Q: The target is an IS200/IS605 family transposase from Chitinophagaceae: MGHTLNKSWIHVVWSTKKRQPFILPEIERYLYSELARLFEDQGCQLLALNGMPDHIHALIGPRLDRAVSDTMHRVKGASAHWMNRQSVPGGPFAWQTGYAVISVSHDIVRRVVGYIEHQKEHHQKIVFAQEWAQYEALGATWP

The starting minibinder is: QLPSFLKSERQKLPFEILLERLLPYGFTEEQVKELFVNRKKENGHNFFPPEEIKEIIEKFRKQ

Modelled complex:
């Protein structure tokens, strides 16, 4: 058994505690770089990462030998710690408990990348609470 | 020649996506490869935030 072909992709979505707008433009790029580093440290590929002041979307290729819950626990924990070292206004910083995980077929990966990269434009029309409710009501459907 | 971390199809996809973002603005494949390799080498990841992509394109177009 010398080779495993991993073409699995997941779209993960999570928010700040009580959806507070902690992720301000001044720190956003640095948080995204830290999240990218943390996902790489967990052995995950990162294809897209974007969000709003109150939430994050990431498209990752997970490891087949590690639970997604373990990955998210470590990334959320370490990134919250990192944010608190940055003296974030309105702190202390915390993530909301929980996250959404939506499977993404290989042939729509680029469509999901586009959705994630255009998050700022998307949320000119709807707020995160509406987006989250859509995930809960319809399962993990894409826009 | 591609670096060893780009040998699999799965490892190539982030680079392919970066290519698709930058080639329409006149970047060569070699310029994109250099950006990609340097980011991985210096930062330990190959992710470019969307706002950084906009800045890279703006700087390139001013040349």
């Amino acid at each position: 058994m010398g080779h495993t072909l991993n073409k699995s992709w997941i779209h993960v979505v999570w928010s700040t505690k009580k959806r507070q707008p902690f992720i301000l433009p001044e720190i956003e790029r640095y948080l995204y770089s830290e999240l990218a580093r943390l996902f790489e440290d967990q052995g995950c590929q990162l294809l897209a990462l974007n969000g709003m002041p109150d939430h994050i979307h990431a498209l990752i290729g997970p490891r087949l030998d590690r639970a997604v819950s373990d990955t998210m626990h470590r990334v959320k924990g370490a990134s919250a710690h990192w944010m608190n070292r940055q003296s974030v206004p309105g702190g202390p910083f915390a993530w909301q408990t929980g996250y959404a995980v939506i499977s993404v077929s290989h042939d729509i990966v680029r469509r999901v990348v586009g959705y994630i990269e255009h998050q700022k434009e998307h949320h000119q029309k709807i707020v995160f609470a509406q987006e989250w409710a859509q995930y809960e009501a319809l399962g993990a459907t894409w826009p | 020649q591609l670096p060893s971390f780009l040998k699999s199809e799965r490892q190539k996809l982030p680079f392919e996506i970066l290519l698709e973002r930058l080639l329409p603005y006149g970047f060569t494949e070699e310029q994109v490869k250099e950006l990609f390799v340097n980011r991985k080498k210096e930062n330990g990841h190959n992710f470019f935030p969307p706002e950084e992509i906009k800045e890279i394109i703006e700087k390139f177009r001013k040349q």

A: Every structure and change in binding described here comes from prediction, not measurement.

Q: Binder Leu13 rests against target Trp9 and Leu47, Glu20 forms a salt bridge with target Arg110, and Pro49 grazes target Tyr32. Would Leu13→Gln, Glu20→Leu and Pro49→Lys hurt binding?

A: Yes, they are predicted to hurt badly, leaving no reliable bound structure. Making a hydrophobic contact polar and removing a charge pair could both contribute. The starting design remains the parent, the best design so far, on which each variant is built.

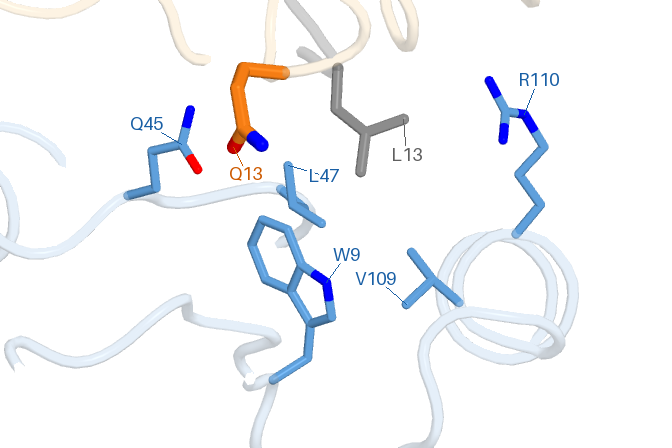
Leu13→Gln is laid onto the parent's pose near target Trp9 and Leu47, with the old side chain gray, the new one orange and target residues blue. Throughout, dashed lines are the polar contacts of just the one model drawn; the text counts only contacts that most of the models share.

Q: Arg21, on the binder's first helix, pairs with target Glu117. How does Arg21→Phe, with Pro49→Tyr in the loop beside target Tyr32, rank against the parent?

A: Far below it in predicted binding, so the parent stays. The variant has no dependable placement, perhaps because phenylalanine cannot replace the salt bridge.

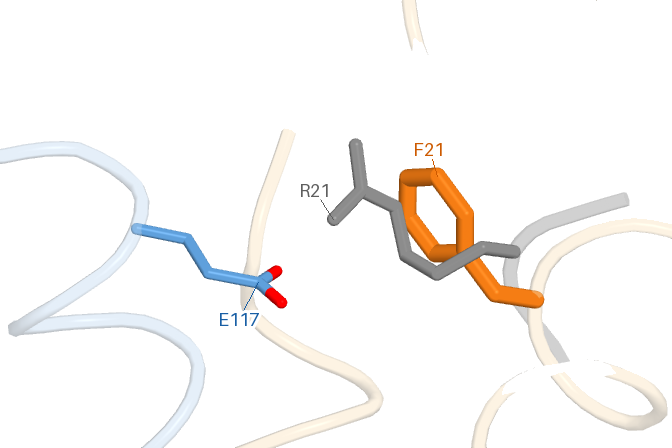
Arg21→Phe is overlaid on the parent's pose beside target Glu117.

Q: Binder Arg10 hydrogen-bonds to the target backbone at Asn6 and Gly61 and lies against target Trp9 and Gln45. The binder's loop residue Phe47 nestles among target Ala36, Leu46, Ala48 and Leu49. Do Arg10→Ile and Phe47→Ser make a weaker or stronger partner?

A: Much weaker, the prediction suggests, with no clear docking, so neither is kept. Isoleucine's side chain cannot hydrogen-bond and serine offers little hydrophobic surface, so either could be responsible.

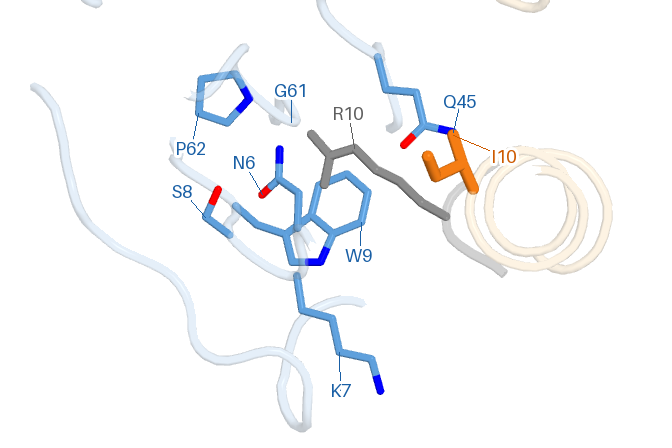
Arg10→Ile is overlaid on the parent's pose near target Asn6, Trp9, Gln45 and Gly61.

Q: Binder Glu9 has no steady contact, while Phe47 covers that hydrophobic patch. How does Glu9→Tyr with Phe47→Gly compare with the parent in affinity?

A: It is predicted to fall far short and is dropped. No credible complex emerges, plausibly because glycine leaves the patch bare and loosens the loop.

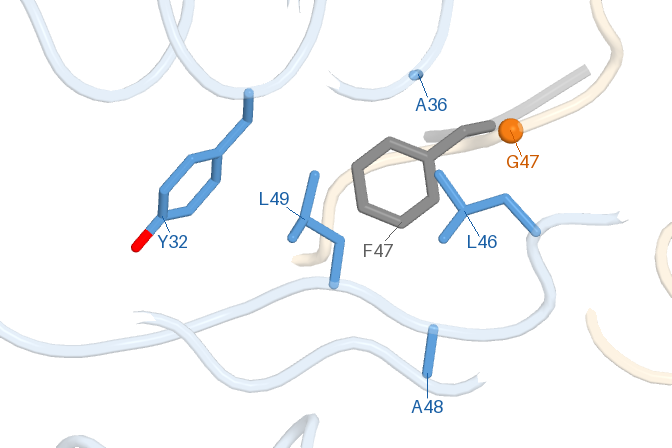
Phe47→Gly is overlaid on the parent's pose near target Ala36, Leu46, Ala48 and Leu49.

Q: Binder Glu20 pairs with target Arg110, and Gly44 in the binder's loop brushes target Glu40. Would Glu20→Tyr and Gly44→Arg hurt binding?

A: Yes, they are expected to hurt, so the parent stands. The new contacts are uncertain, but losing the negative charge facing target Arg110 is a possible cause.

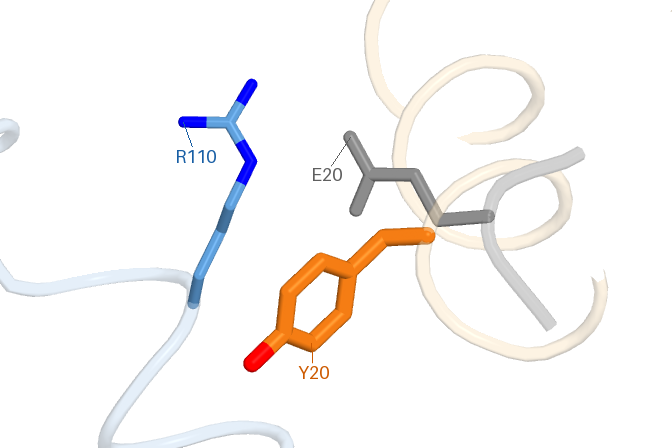
Glu20→Tyr is shown beside target Arg110.

Q: Lys40, on the binder's second helix, forms a salt bridge with target Glu40, and Pro50, on its third, leans on target Glu117. Where does Lys40→Phe with Pro50→Thr rank?

A: Far below the parent in modelled binding, and it is set aside. It finds no settled position, which may reflect the lost charge pair, the loss of proline's rigidity, or both.

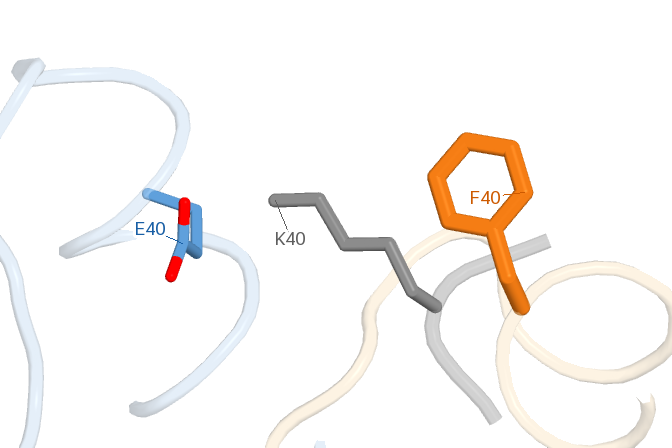
Lys40→Phe is overlaid on the parent's pose beside target Glu40.

Q: Binder Gln11 skims target Gln45. In the binder's loop, His45 hydrogen-bonds to target Ser33 and contacts Ala36 and Arg37. Do Gln11→Glu and His45→Tyr make a weaker or stronger partner?

A: Stronger, by prediction, and this variant becomes the parent. Glu11 still only skims target Gln45. Tyr45 gives up the hydrogen bond but lies along target Ala36, Arg37 and Glu40. Binder Leu13 also gains contact with target Val109, and Ile17 with target Leu47. The larger ring probably covers the target helix better, though its effect is not isolated.

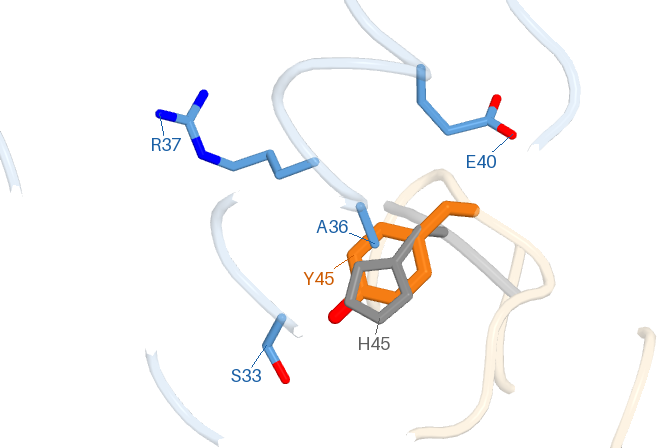
His45→Tyr is shown with target Ser33, Ala36, Arg37 and Glu40.

Q: Binder Leu13 now touches target Trp9, Leu47 and Val109, and Phe47 keeps its patch. How does Leu13→Met with Phe47→Ile compare in affinity?

A: Its computed affinity falls well short, so the parent stays. No trustworthy pose results even though both replacements are hydrophobic, suggesting that shape matters too.

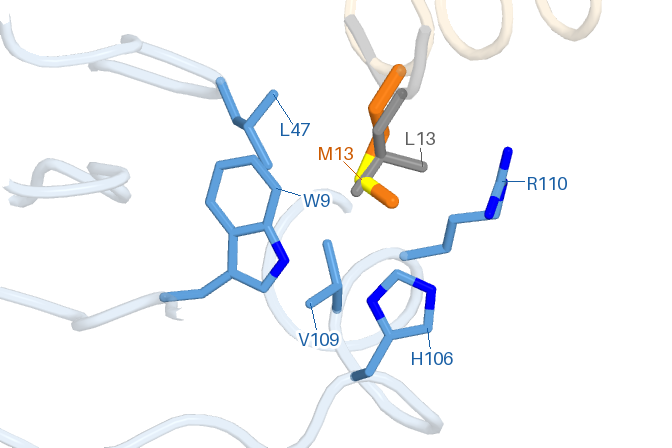
Leu13→Met is shown with target Trp9, Leu47 and Val109.

Q: Glu55, on the binder's third helix, pairs with target Arg29. Would Glu55→Asp, with Phe47→Asn at the hydrophobic patch, hurt binding?

A: Yes, a large loss is predicted, and neither is kept. The binding mode is unresolved. Polar asparagine probably suits the patch poorly, and the shorter aspartate may not reach its partner.

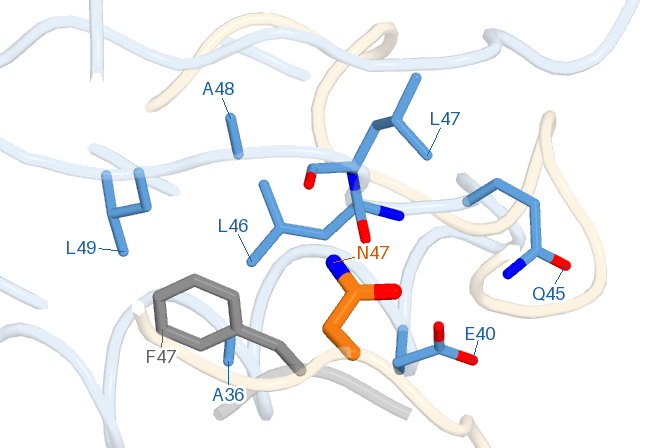
Phe47→Asn is overlaid on the parent's pose near target Ala36, Leu46, Ala48 and Leu49.

Q: In this parent, binder Glu9 forms a salt bridge with target Lys7, as Arg21 does with target Glu117. Where does Glu9→Lys with Arg21→Leu rank?

A: Far below the parent in expected binding, so it is dropped. It cannot be placed reliably, perhaps because both charge pairs go and the new lysine could repel target Lys7.

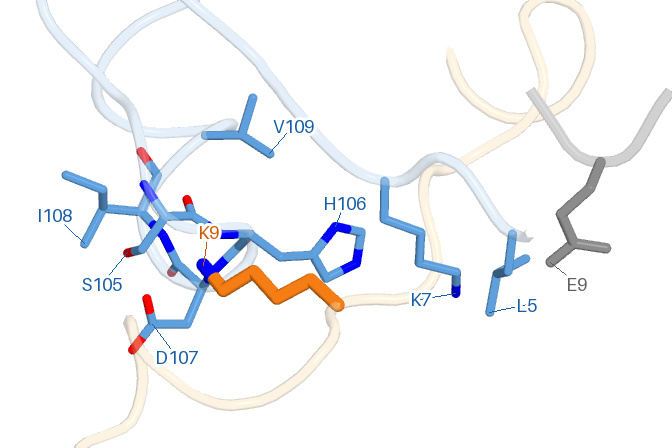
Glu9→Lys is overlaid on the parent's pose near target Leu5, Lys7 and His106.

Q: Binder Glu9 and Glu55 pair with target Lys7 and Arg29, while Pro49 brushes target Arg29 and Ser33. Do Glu9→Gln, Pro49→Phe and Glu55→Ala make a weaker or stronger partner?

A: Much weaker, according to the prediction, and the parent stands. There is no convincing complex. Neutralizing both acids likely costs their salt bridges, and phenylalanine may crowd the loop.

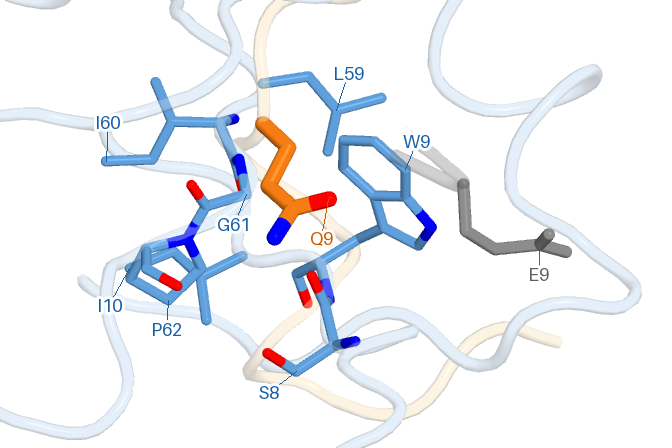
Glu9→Gln is overlaid on the parent's pose with target Ser8, Trp9 and Gly61.

Q: Binder Pro14 rests on target Leu47, and Glu51 sits near the like charge of target Glu28. How does Pro14→Ala with Glu51→Asp compare in affinity?

A: It is predicted to outperform the parent by a wide margin and takes its place. Asp51 forms a salt bridge with target Arg29, while Ala14 only grazes target Gln45 and Leu47. Binder Arg10 regains packing against target Trp9, and Leu13 loses target Val109. Trading repulsion for attraction plausibly helps, and alanine may steady the first helix, but their shares cannot be separated.

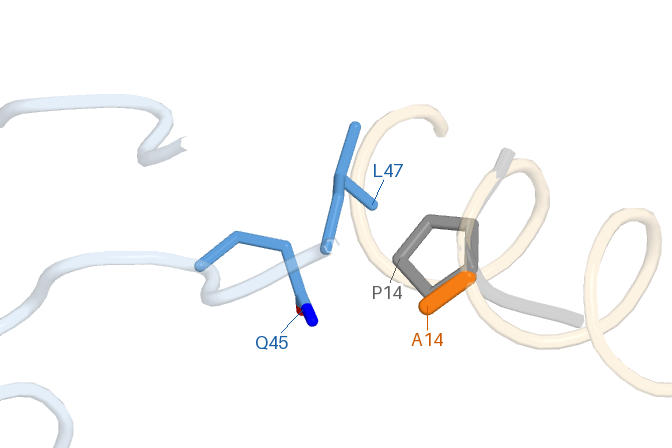
Pro14→Ala is shown with target Gln45 and Leu47.

Q: Binder Pro49 and Pro50 now lie against target Arg29 and Asn50 respectively, and Asp51 has its salt bridge. Would Pro49→Ser, Pro50→His and Asp51→His hurt binding?

A: No, they are actually predicted to help, and this variant becomes the parent. Ser49 lightly touches target Tyr32, and His50 hydrogen-bonds to target Asn50. His51 hydrogen-bonds to target Glu28 and fits against Glu28, Arg29 and Tyr32 on that helix. Binder Phe47 also picks up target Leu47. The added hydrogen bonds and packing seem to outweigh the lost salt bridge.

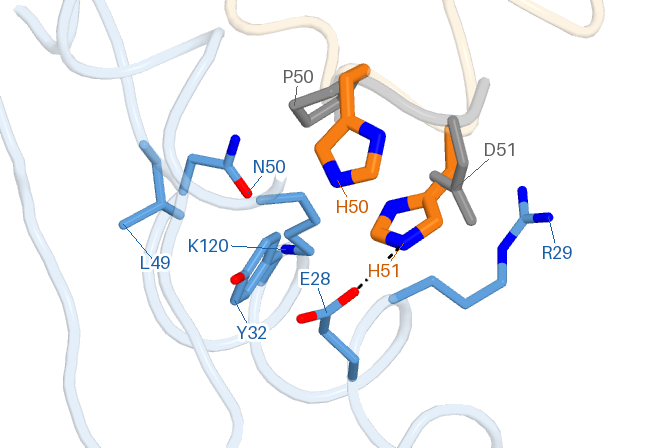
Asp51→His and Pro50→His are shown with target Glu28, Arg29, Tyr32 and Asn50.

Q: Binder Leu13 contacts target Trp9 and Leu47, Gly44 grazes target Glu40, and Phe47 covers target Ala36 and Leu46 through Leu49. Where does a variant with Leu13→Ile, Gly44→Lys and Phe47→Tyr rank?

A: Below the parent in predicted binding, so it is not kept. Ile13 adds target His106 to its contacts, and Lys44 still only grazes target Glu40. Tyr47 hydrogen-bonds to target Glu117 and the Leu49 backbone but loses target Ala36. Burying its hydroxyl may cost more than those bonds repay.

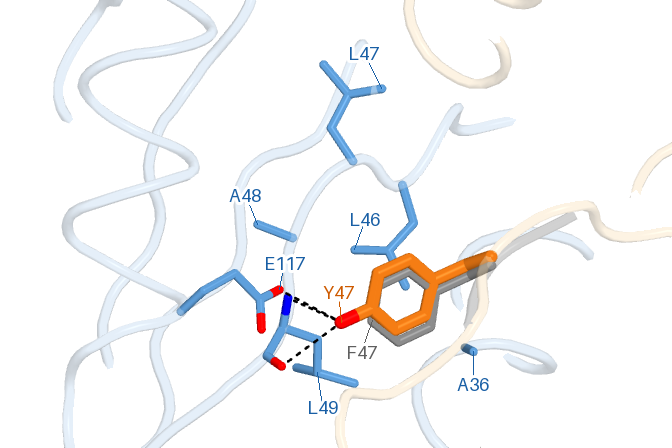
Phe47→Tyr is shown with target Ala36, Leu46 through Leu49, and Glu117.

Q: Leu6, in a binder loop, has no lasting target contact. Does Leu6→Ile, with Phe47→Tyr at the same patch, make a weaker or stronger partner?

A: Weaker, the prediction indicates, and the parent stays. Ile6 makes no steady contact either, and Tyr47 again bonds to the target's Leu49 backbone while losing Ala36. Elsewhere, contacts form with target Leu5, Gly43 and Val109, but packing against target Val113 and Glu117 and the hydrogen bond to target Asn50 are lost. Tyrosine, common to both variants, is the likelier cause and may shift the binder's seating.

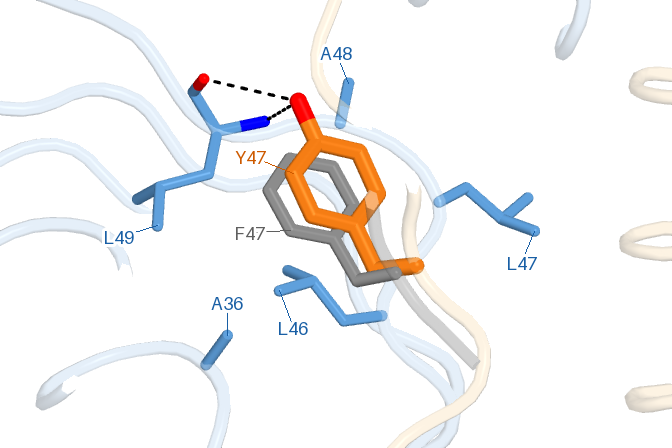
Phe47→Tyr is shown with target Ala36 and Leu46 through Leu49.

Q: Binder Asn46 hydrogen-bonds to target Gln45, while Leu13 and Phe47 hold their hydrophobic contacts. How does a variant with Leu13→Ile, Asn46→Met and Phe47→Glu compare in affinity?

A: It is computed to fall far short and is dropped. No reliable arrangement emerges. A charge on the hydrophobic patch is probably costly, and the lost hydrogen bond may add to that.

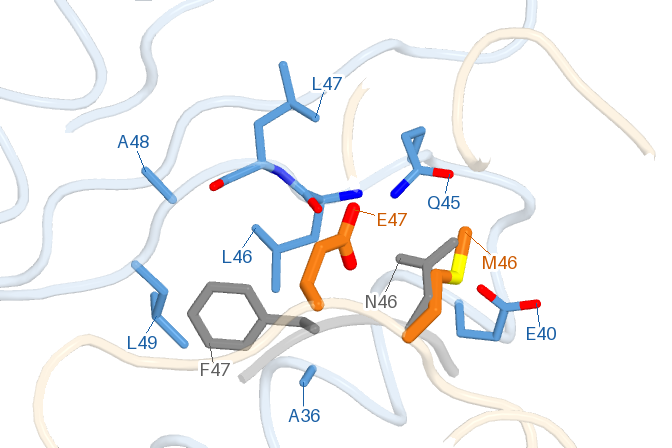
Phe47→Glu and Asn46→Met are overlaid on the parent's pose near target Ala36 and Gln45 through Leu49.

Q: Which design is best overall?

A: The one carrying Gln11→Glu, Pro14→Ala, His45→Tyr, Pro49→Ser, Pro50→His and, by way of aspartate, Glu51→His. Its interface is confidently modelled, and its predicted binding is far better than the starting design's.

Its sequence is: QLPSFLKSEREKLAFEILLERLLPYGFTEEQVKELFVNRKKENGYNFFSHHEIKEIIEKFRKQ

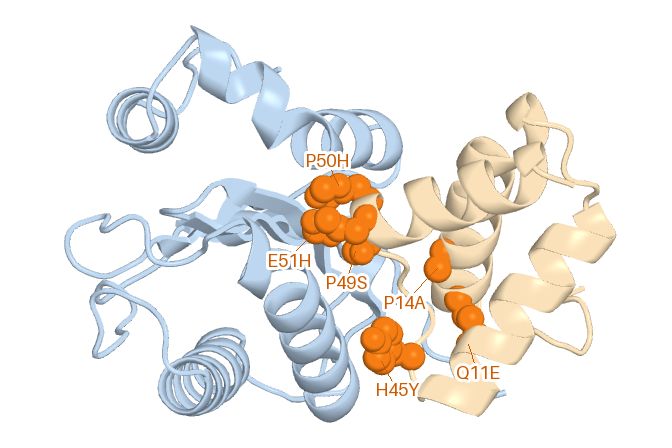
The whole complex shows the target in pale blue and the binder in pale orange, with side chains that differ from the start as orange spheres.

Q: What does this target want from a binder?

A: The predictions favor phenylalanine at binder position 47, against target Ala36 and Leu46 through Leu49. Beside it, they favor a broad Tyr45 ring along the target helix, with Asn46 hydrogen-bonding to target Gln45.

On the binder's first helix, they favor Arg10 reaching the target's Gly61 backbone and hydrophobic Leu13 and Ile17 covering target Trp9, Leu47 and Val113. Acidic Glu16 and Glu20 face target Arg110, and basic Arg21 faces target Glu117. On the third helix, they favor His50 and His51 hydrogen-bonding to target Asn50 and Glu28, with Glu55 paired to target Arg29.

They disfavor replacing Phe47, even with tyrosine, removing those salt bridges, placing glutamate next to target Glu28, and putting bulky side chains at binder position 49. Every variant combines replacements, so each preference for a single position remains an inference.